Side-chain changes in an antibody against ribosomal protein bS6

The target is bS6, a protein of the small ribosomal subunit, from Chloroflexota. The site spans a helix face, a neighbouring strand and nearby loops, mixing charged and hydrophobic side chains.

Target sequence: MREYEVVVIVQPDLDDTAFADVVGRISGWIKDSGGEVSKTDVWGKRQLAYPIRKYNEGQYFLMNVKMAPTFGTELDRNLRFLEPVIRYMLVAK

Starting antibody Fv: VH: QVQLVQSGAEVKKPGSSVKVSCKASGYTFTLGSIHWVRQAPGQGLEWMGEINPLSGFTDYNQRFKGRVTITADESTSTAYMELSSLRSEDTAVYYCARPPNRKDTALDIWGQGTLVTVSS VL: DIVMTQTPLSLSVTPGQPASISCRSSQSVVNSYGRTFLHWYLQKPGQSPQLLIYEASNRFSGVPDRFSGSGSGTDFTLKISRVEAEDVGVYYCMQGFGIQYTFGQGTKLEIK

Predicted starting complex, target first:
Amino acid sequence: MREYEVVVIVQPDLDDTAFADVVGRISGWIKDSGGEVSKTDVWGKRQLAYPIRKYNEGQYFLMNVKMAPTFGTELDRNLRFLEPVIRYMLVAK
Amino acid sequence: QVQLVQSGAEVKKPGSSVKVSCKASGYTFTLGSIHWVRQAPGQGLEWMGEINPLSGFTDYNQRFKGRVTITADESTSTAYMELSSLRSEDTAVYYCARPPNRKDTALDIWGQGTLVTVSS
Amino acid sequence: DIVMTQTPLSLSVTPGQPASISCRSSQSVVNSYGRTFLHWYLQKPGQSPQLLIYEASNRFSGVPDRFSGSGSGTDFTLKISRVEAEDVGVYYCMQGFGIQYTFGQGTKLEIK
């Protein structure tokens, strides 16, 4: 297990329930892999440094996670194809 | 302007290794993945693998059976592809390419290509 | 692996005439949200590949409007409404849906 930061930007037009579903889905993938989520930090809606798919803002959150490096490729792929996510960063600690 | 600039052509003997570099400029290197694609003379394009430069996560074409290693150096905005146990059929032009960001899979910027010749 | 099959493999066209290239995937390249991970590239003689069409139907920036893409699921088509001399080269489809990206075998376009 290794520590990572997962920063996620979600499209701005999701309501609180849909946003929570995105958070829960991502944390579920990590937990199902045998990893853990030690912190989830919701930053709220913020301006983007540059537009993404016509969005000028996004809903941000950060997770501190522990997961196997071998799962990291799968998580990267799952985030790539999770449509409400407009940008993400996986940062090794 | 966004560019990927690759290292120069190489001539290698069978059984040796080659390491090709790909230097990115004009954009934030960690925004998207770097992909490697090769093209044997007179043949089509073959995807070799990718790296997320920020996390170091890689994914490889299994047909290379662990002979390919892709790395990235954030501080120099440079990706590397190393192919080991070279055979004559590894003679090809090797390209690096990138999507605009991690959510995209279309490769919008390509390097100029690096010819690797493997001869006995 | 998702196998990408292009037809024809070679195409000879009189300038000003249309051209059509087919790409078929061995399984759907559309995700559960309806996003299509099928892209088209042109490789001109002596050059690196260049992106033409992304996500089946979207022209990349700077690509002439005589190029268009269509299709869904497993069947995709690239059309050139009026072929010009600078369109010569090899056209590739590519899928980015699977874990491993795969290209079609290419379609060489020549001018008669």

Antibody residues are marked HC (heavy chain) or LC (light chain) and numbered sequentially along each chain; unmarked residues are the target's. All structures and outcomes here are computed, and none has been tested experimentally. Each design makes one change to the reference, the best design so far.

Design 1. HC L31, in CDR-H1, rests against the target's Y50. If HC L31F is introduced, what happens to binding?

Prediction: Binding stays put, and the reference stands. The ring also lies against Y50, so its extra bulk seems to add nothing.

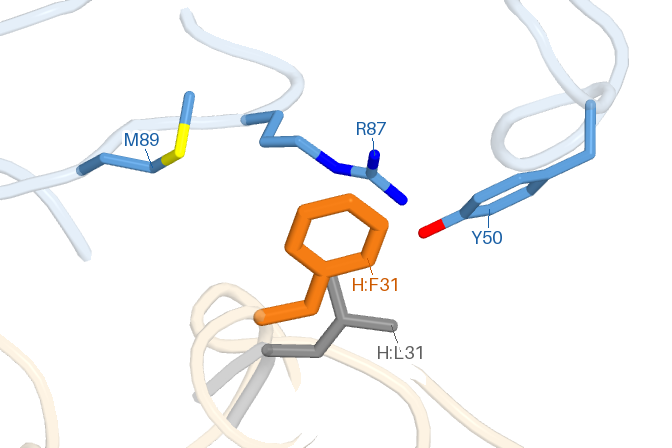
HC L31F, with the old side chain gray, the new one orange, and target Y50, R87 and M89 blue. These views use one predicted model apiece and draw its polar contacts as dashes; the description keeps to bonds found in a majority of the models.

Design 2. HC S33, in CDR-H1, makes no lasting contact with the target. Following HC S33H, how does the binder compare with the reference?

Prediction: It binds better and becomes the reference. Histidine hydrogen-bonds to both D76 and R80 on the helix, apparently spanning a gap that serine cannot.

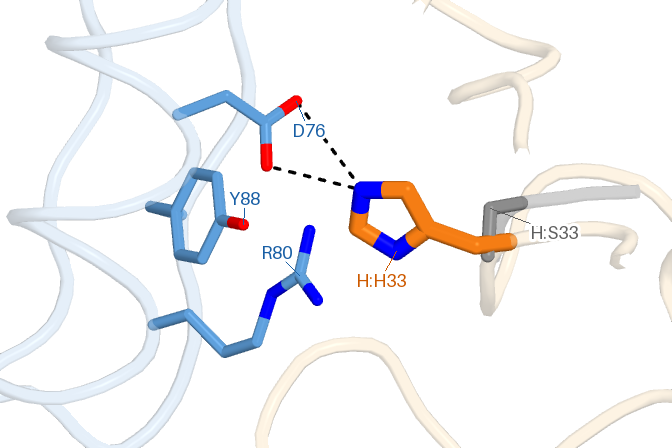
HC S33H with target D76, R80 and Y88.

Design 3. LC Y33, in CDR-L1, hydrogen-bonds to R25 and lies against the loop at E83 and P84. What happens when the binder carries LC Y33R?

Prediction: Binding probably deteriorates sharply, so tyrosine stays. The modelled arrangement is too uncertain to read contacts from, though repulsion from R25 is a possible cause.

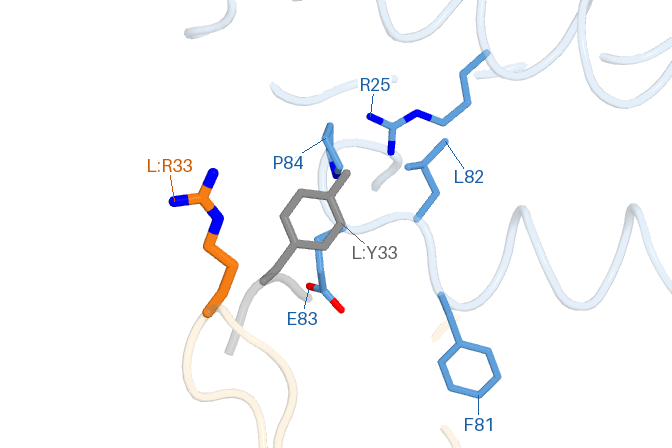
LC Y33R with target R25, E83 and P84.

Design 4. HC H33 hydrogen-bonds to D76 and R80. Is HC H33F an upgrade?

Prediction: No, a downgrade. Phenylalanine touches both residues but bonds to neither, and LC Y33 loses its bond to R25. A nonpolar ring probably suits this charged pair poorly.

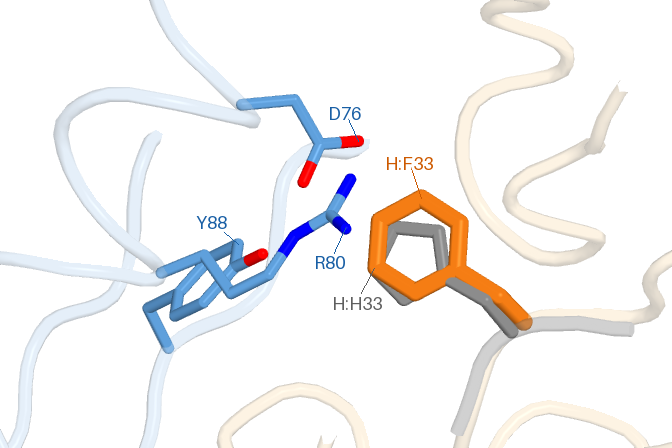
HC H33F with target D76, R80 and Y88.

Design 5. HC H33 remains in place, and LC I99, in CDR-L3, leans on R77. Is the LC I99K variant a stronger binder?

Prediction: Yes, stronger, and it becomes the reference. Lysine also leans on R77, so the contacts do not explain the gain.

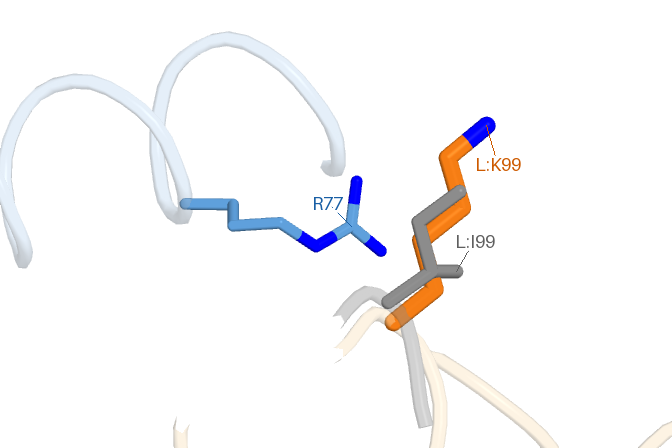
LC I99K with target R77.

Design 6. HC R102, in CDR-H3, sits against Y88 and hydrogen-bonds to its backbone. What does introducing HC R102Q do to binding?

Prediction: Binding increases greatly, and the change is carried forward. Glutamine keeps both interactions, while HC K103 loses touch with Y88. The contacts alone do not account for the gain; removing a positive charge near R80 and R87 may relieve repulsion.

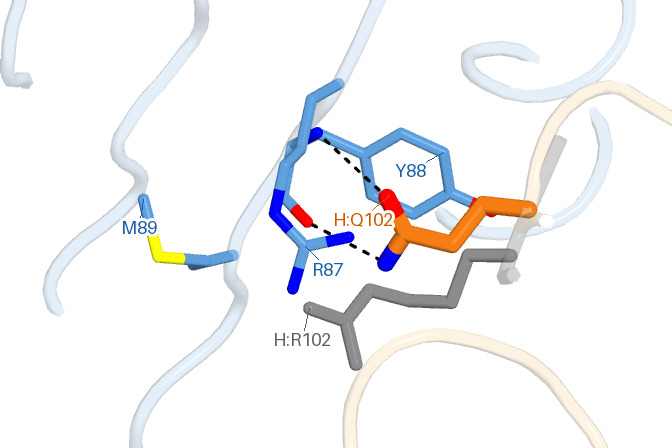
HC R102Q with target R87, Y88 and M89.

Design 7. HC D59, in CDR-H2, touches T73 on the helix. After HC D59F, how does binding compare with the reference?

Prediction: It is comparable, and aspartate stays. The ring reaches both T73 and D76, and LC K99 regains a contact with R77 that the reference has lost. These added contacts seem to bring little net benefit.

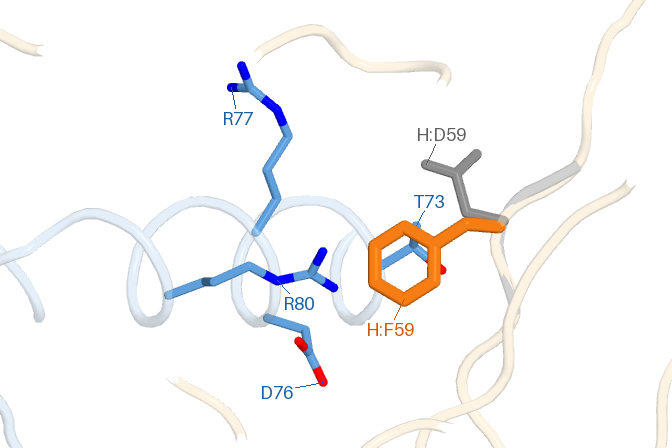
HC D59F with target T73, D76 and R77.

Design 8. HC H33 rests on D76 and hydrogen-bonds to it and to R80. What becomes of binding with HC H33D?

Prediction: It probably deteriorates, so histidine stays. Aspartate forms a salt bridge with R80 but puts a negative charge beside D76, and that repulsion likely outweighs the bridge.

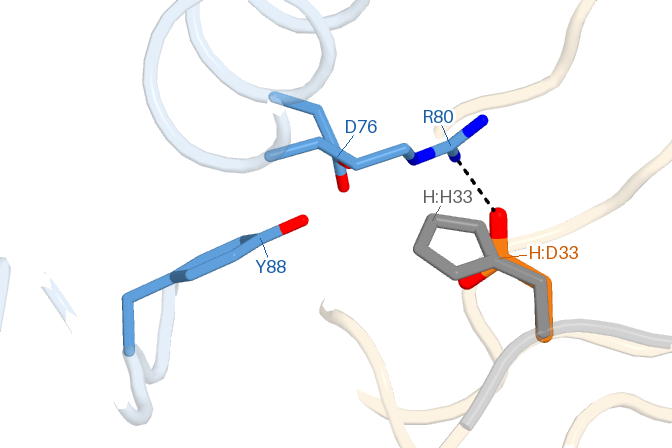
HC H33D with target D76, R80 and Y88.

Design 9. HC L31 now touches both Y50 and R87, with a backbone hydrogen bond to R87. Is HC L31I an upgrade?

Prediction: No, more of a sidegrade, and leucine stays. Isoleucine holds on to Y50 but lets go of R87, suggesting that those R87 contacts matter little.

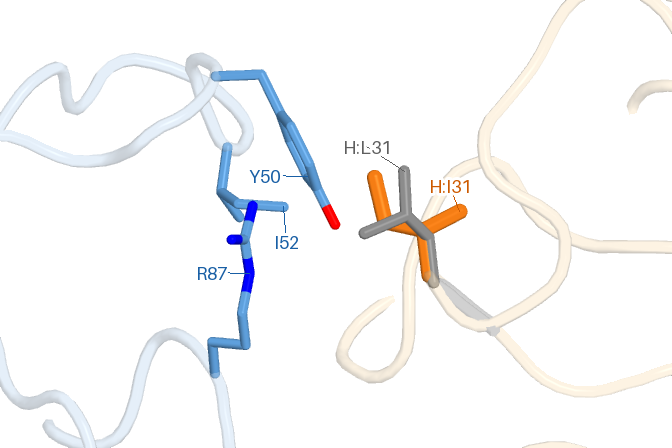
HC L31I with target Y50, I52 and R87.

Design 10. HC Q102 lies against Y88 and bonds to its backbone. Does HC Q102W make a stronger binder?

Prediction: No, a far weaker one. Tryptophan touches L79, R80 and the stretch from V85 to Y88, and bonds to the I86 backbone instead. LC Y33 gains contact with L82, but HC L54, HC S55 and HC F57 lose V91, L90 and Y4, respectively. The bulky ring may wedge CDR-H2 out of its seat.

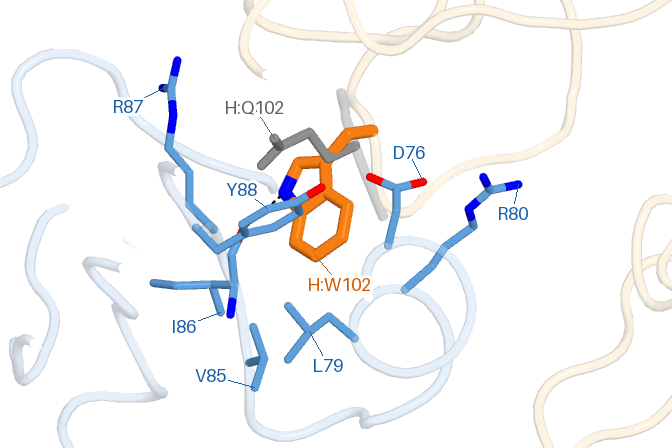
HC Q102W with target L79, R80 and V85 to Y88.

Design 11. LC R35, in CDR-L1, forms a salt bridge with E83 while sitting near the positive R53. Suppose LC R35Y is introduced: what happens to binding?

Prediction: Binding decreases steeply, and arginine stays. Tyrosine touches and hydrogen-bonds to E83, while LC F97 comes away from F81. The salt bridge appears to be worth more than any relief from R53.

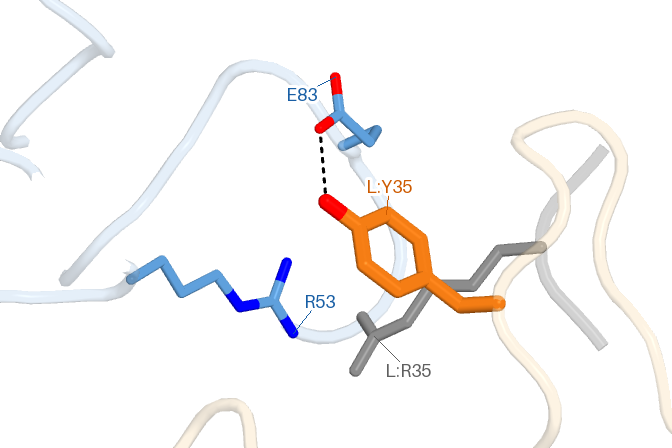
LC R35Y with target R53 and E83.

Design 12. LC Y33 bonds to R25 and covers E83 and P84. Following LC Y33E, how does the binder compare with the reference?

Prediction: It binds comparably, so the reference stands. Glutamate touches E83 despite their like charges and gives up R25 and P84. The ring thus seems dispensable, and arginine's poor showing here may stem from its positive charge.

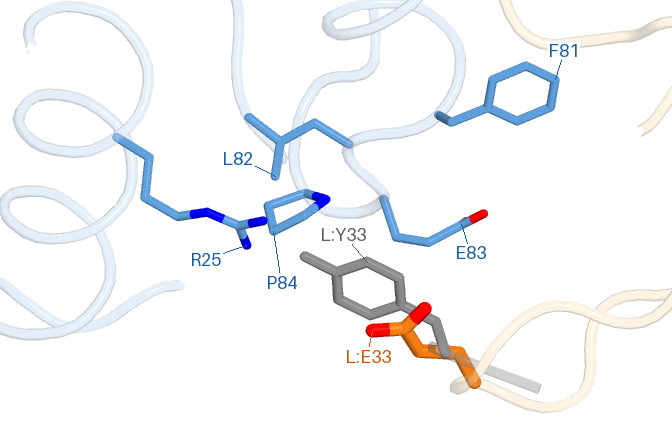
LC Y33E with target R25, E83 and P84.

Design 13. HC H33 links D76 and R80 through hydrogen bonds. What happens when the binder carries HC H33Y?

Prediction: Binding probably deteriorates, and the change is dropped. Tyrosine bonds to both residues and also to Y88. However, HC F57 trades M67 for T73 and LC F97 loses F81, so the longer side chain may disturb the surrounding fit.

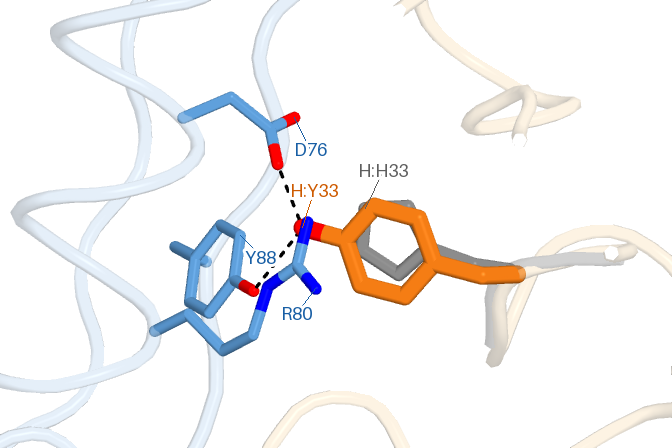
HC H33Y with target D76, R80 and Y88.

Design 14. HC F57, in CDR-H2, nestles among Y4, M67, P69, G72 and L90. Is HC F57K an upgrade?

Prediction: No, a large downgrade. Lysine hydrogen-bonds to Y4 and the P69 backbone and still touches G72, but loses M67 and L90; LC F97 also leaves F81. Polar bonds apparently cannot replace a ring in this largely hydrophobic patch.

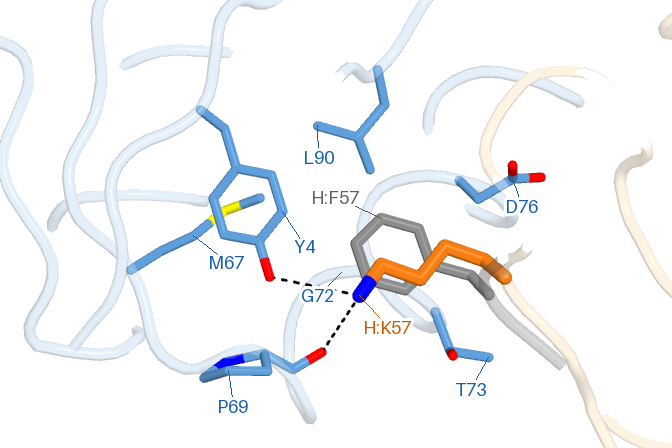
HC F57K with target Y4, M67, P69, G72 and L90.

Design 15. HC K103, in CDR-H3, hydrogen-bonds to the backbone of L79, R80, L82 and V85, and lies against R80, V85 and I86. Is the HC K103Q variant a stronger binder?

Prediction: No, it is weaker. Glutamine keeps those contacts, but HC D104 loses its salt bridge with R53. Carbonyls at the end of a helix attract positive charge, which likely gives lysine the advantage over a neutral amide.

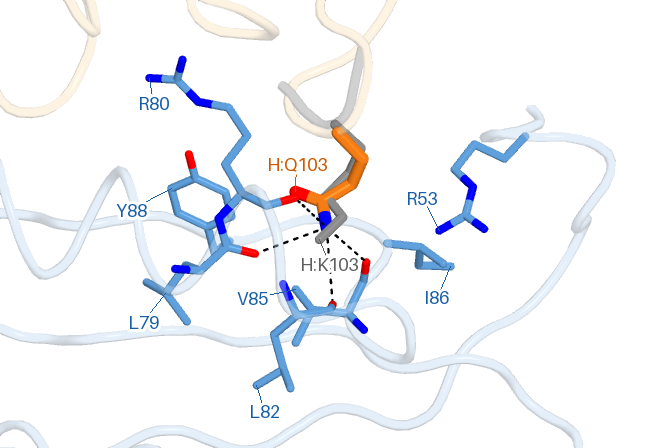
HC K103Q with target R53, L79, R80, L82 and V85.

Design 16. HC Q102 holds Y88 through close contact and a bond to its backbone. If HC Q102G is introduced, what happens to binding?

Prediction: Binding decreases, so glutamine stays. Glycine only grazes R80 and Y88, and the hydrogen bond disappears. New contacts from HC L54 to L90 and HC K103 to Y88 seem unable to compensate.

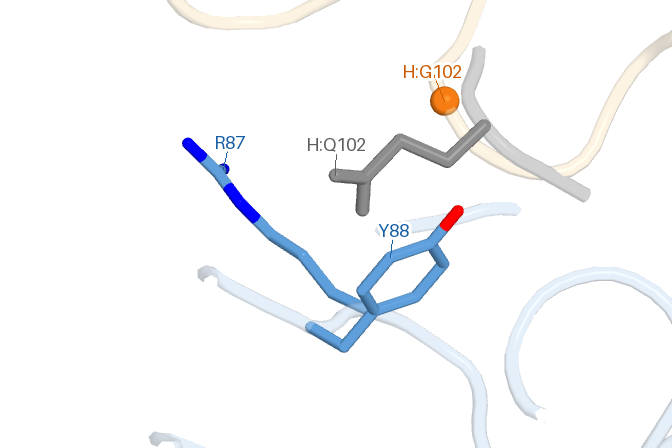
HC Q102G with target R87 and Y88.

Design 17. HC F57 fills the patch formed by Y4, M67, P69, G72 and L90. After HC F57Y, how does the binder compare with the reference?

Prediction: It binds worse. Tyrosine hydrogen-bonds to Y4 and keeps G72 and L90, but loses M67 and P69, while HC L54 loses V91. Making room for the hydroxyl probably shifts the ring.

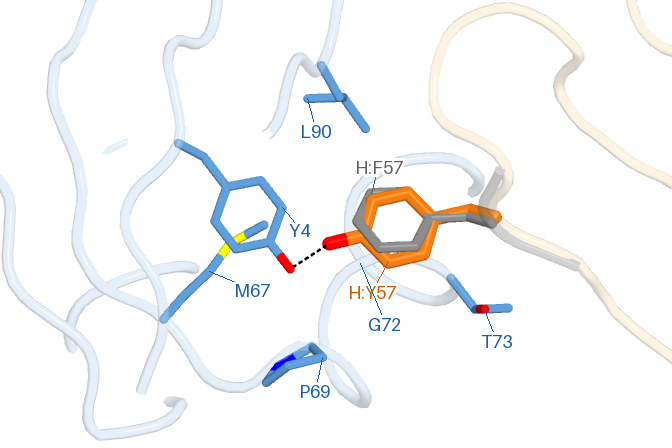
HC F57Y with target Y4, M67, P69, G72 and L90.

The best design carries HC S33H, HC R102Q and LC I99K, and is predicted to bind far better than the start, with a confidently modelled interface.

Final sequence: VH: QVQLVQSGAEVKKPGSSVKVSCKASGYTFTLGHIHWVRQAPGQGLEWMGEINPLSGFTDYNQRFKGRVTITADESTSTAYMELSSLRSEDTAVYYCARPPNQKDTALDIWGQGTLVTVSS VL: DIVMTQTPLSLSVTPGQPASISCRSSQSVVNSYGRTFLHWYLQKPGQSPQLLIYEASNRFSGVPDRFSGSGSGTDFTLKISRVEAEDVGVYYCMQGFGKQYTFGQGTKLEIK

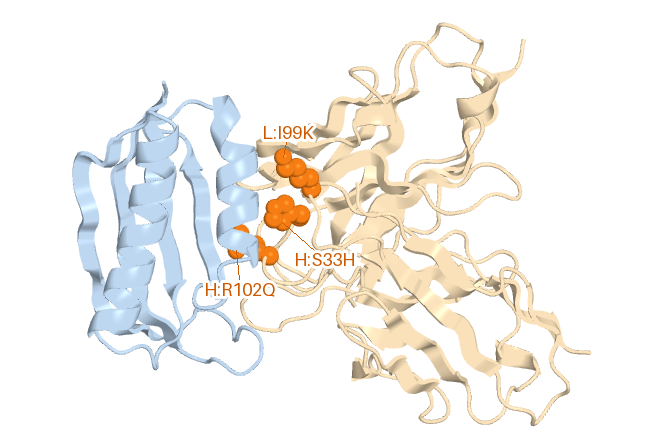
The final complex, with the target pale blue, the binder pale orange and the side chains that differ from the start as orange spheres.

Against this target, the predictions favor a compact hydrogen-bonding ring, HC H33, facing D76 and R80, and a neutral, mid-sized polar residue, HC Q102, beside Y88. They favor an unsubstituted aromatic ring, HC F57, in the hydrophobic patch, and positive charge at HC K103 by the helix end and at LC R35 opposite E83. Lysine is preferred to isoleucine at LC 99 for unclear reasons, while HC 31 and HC 59 tolerate the changes tried.

The predictions argue against arginine at LC 33 or HC 102, tryptophan or glycine at HC 102, acidic or larger aromatic residues at HC 33, polar groups at HC 57, and loss of charge at HC 103 or LC 35. Extra contacts are not expected to help when they cost the fit elsewhere.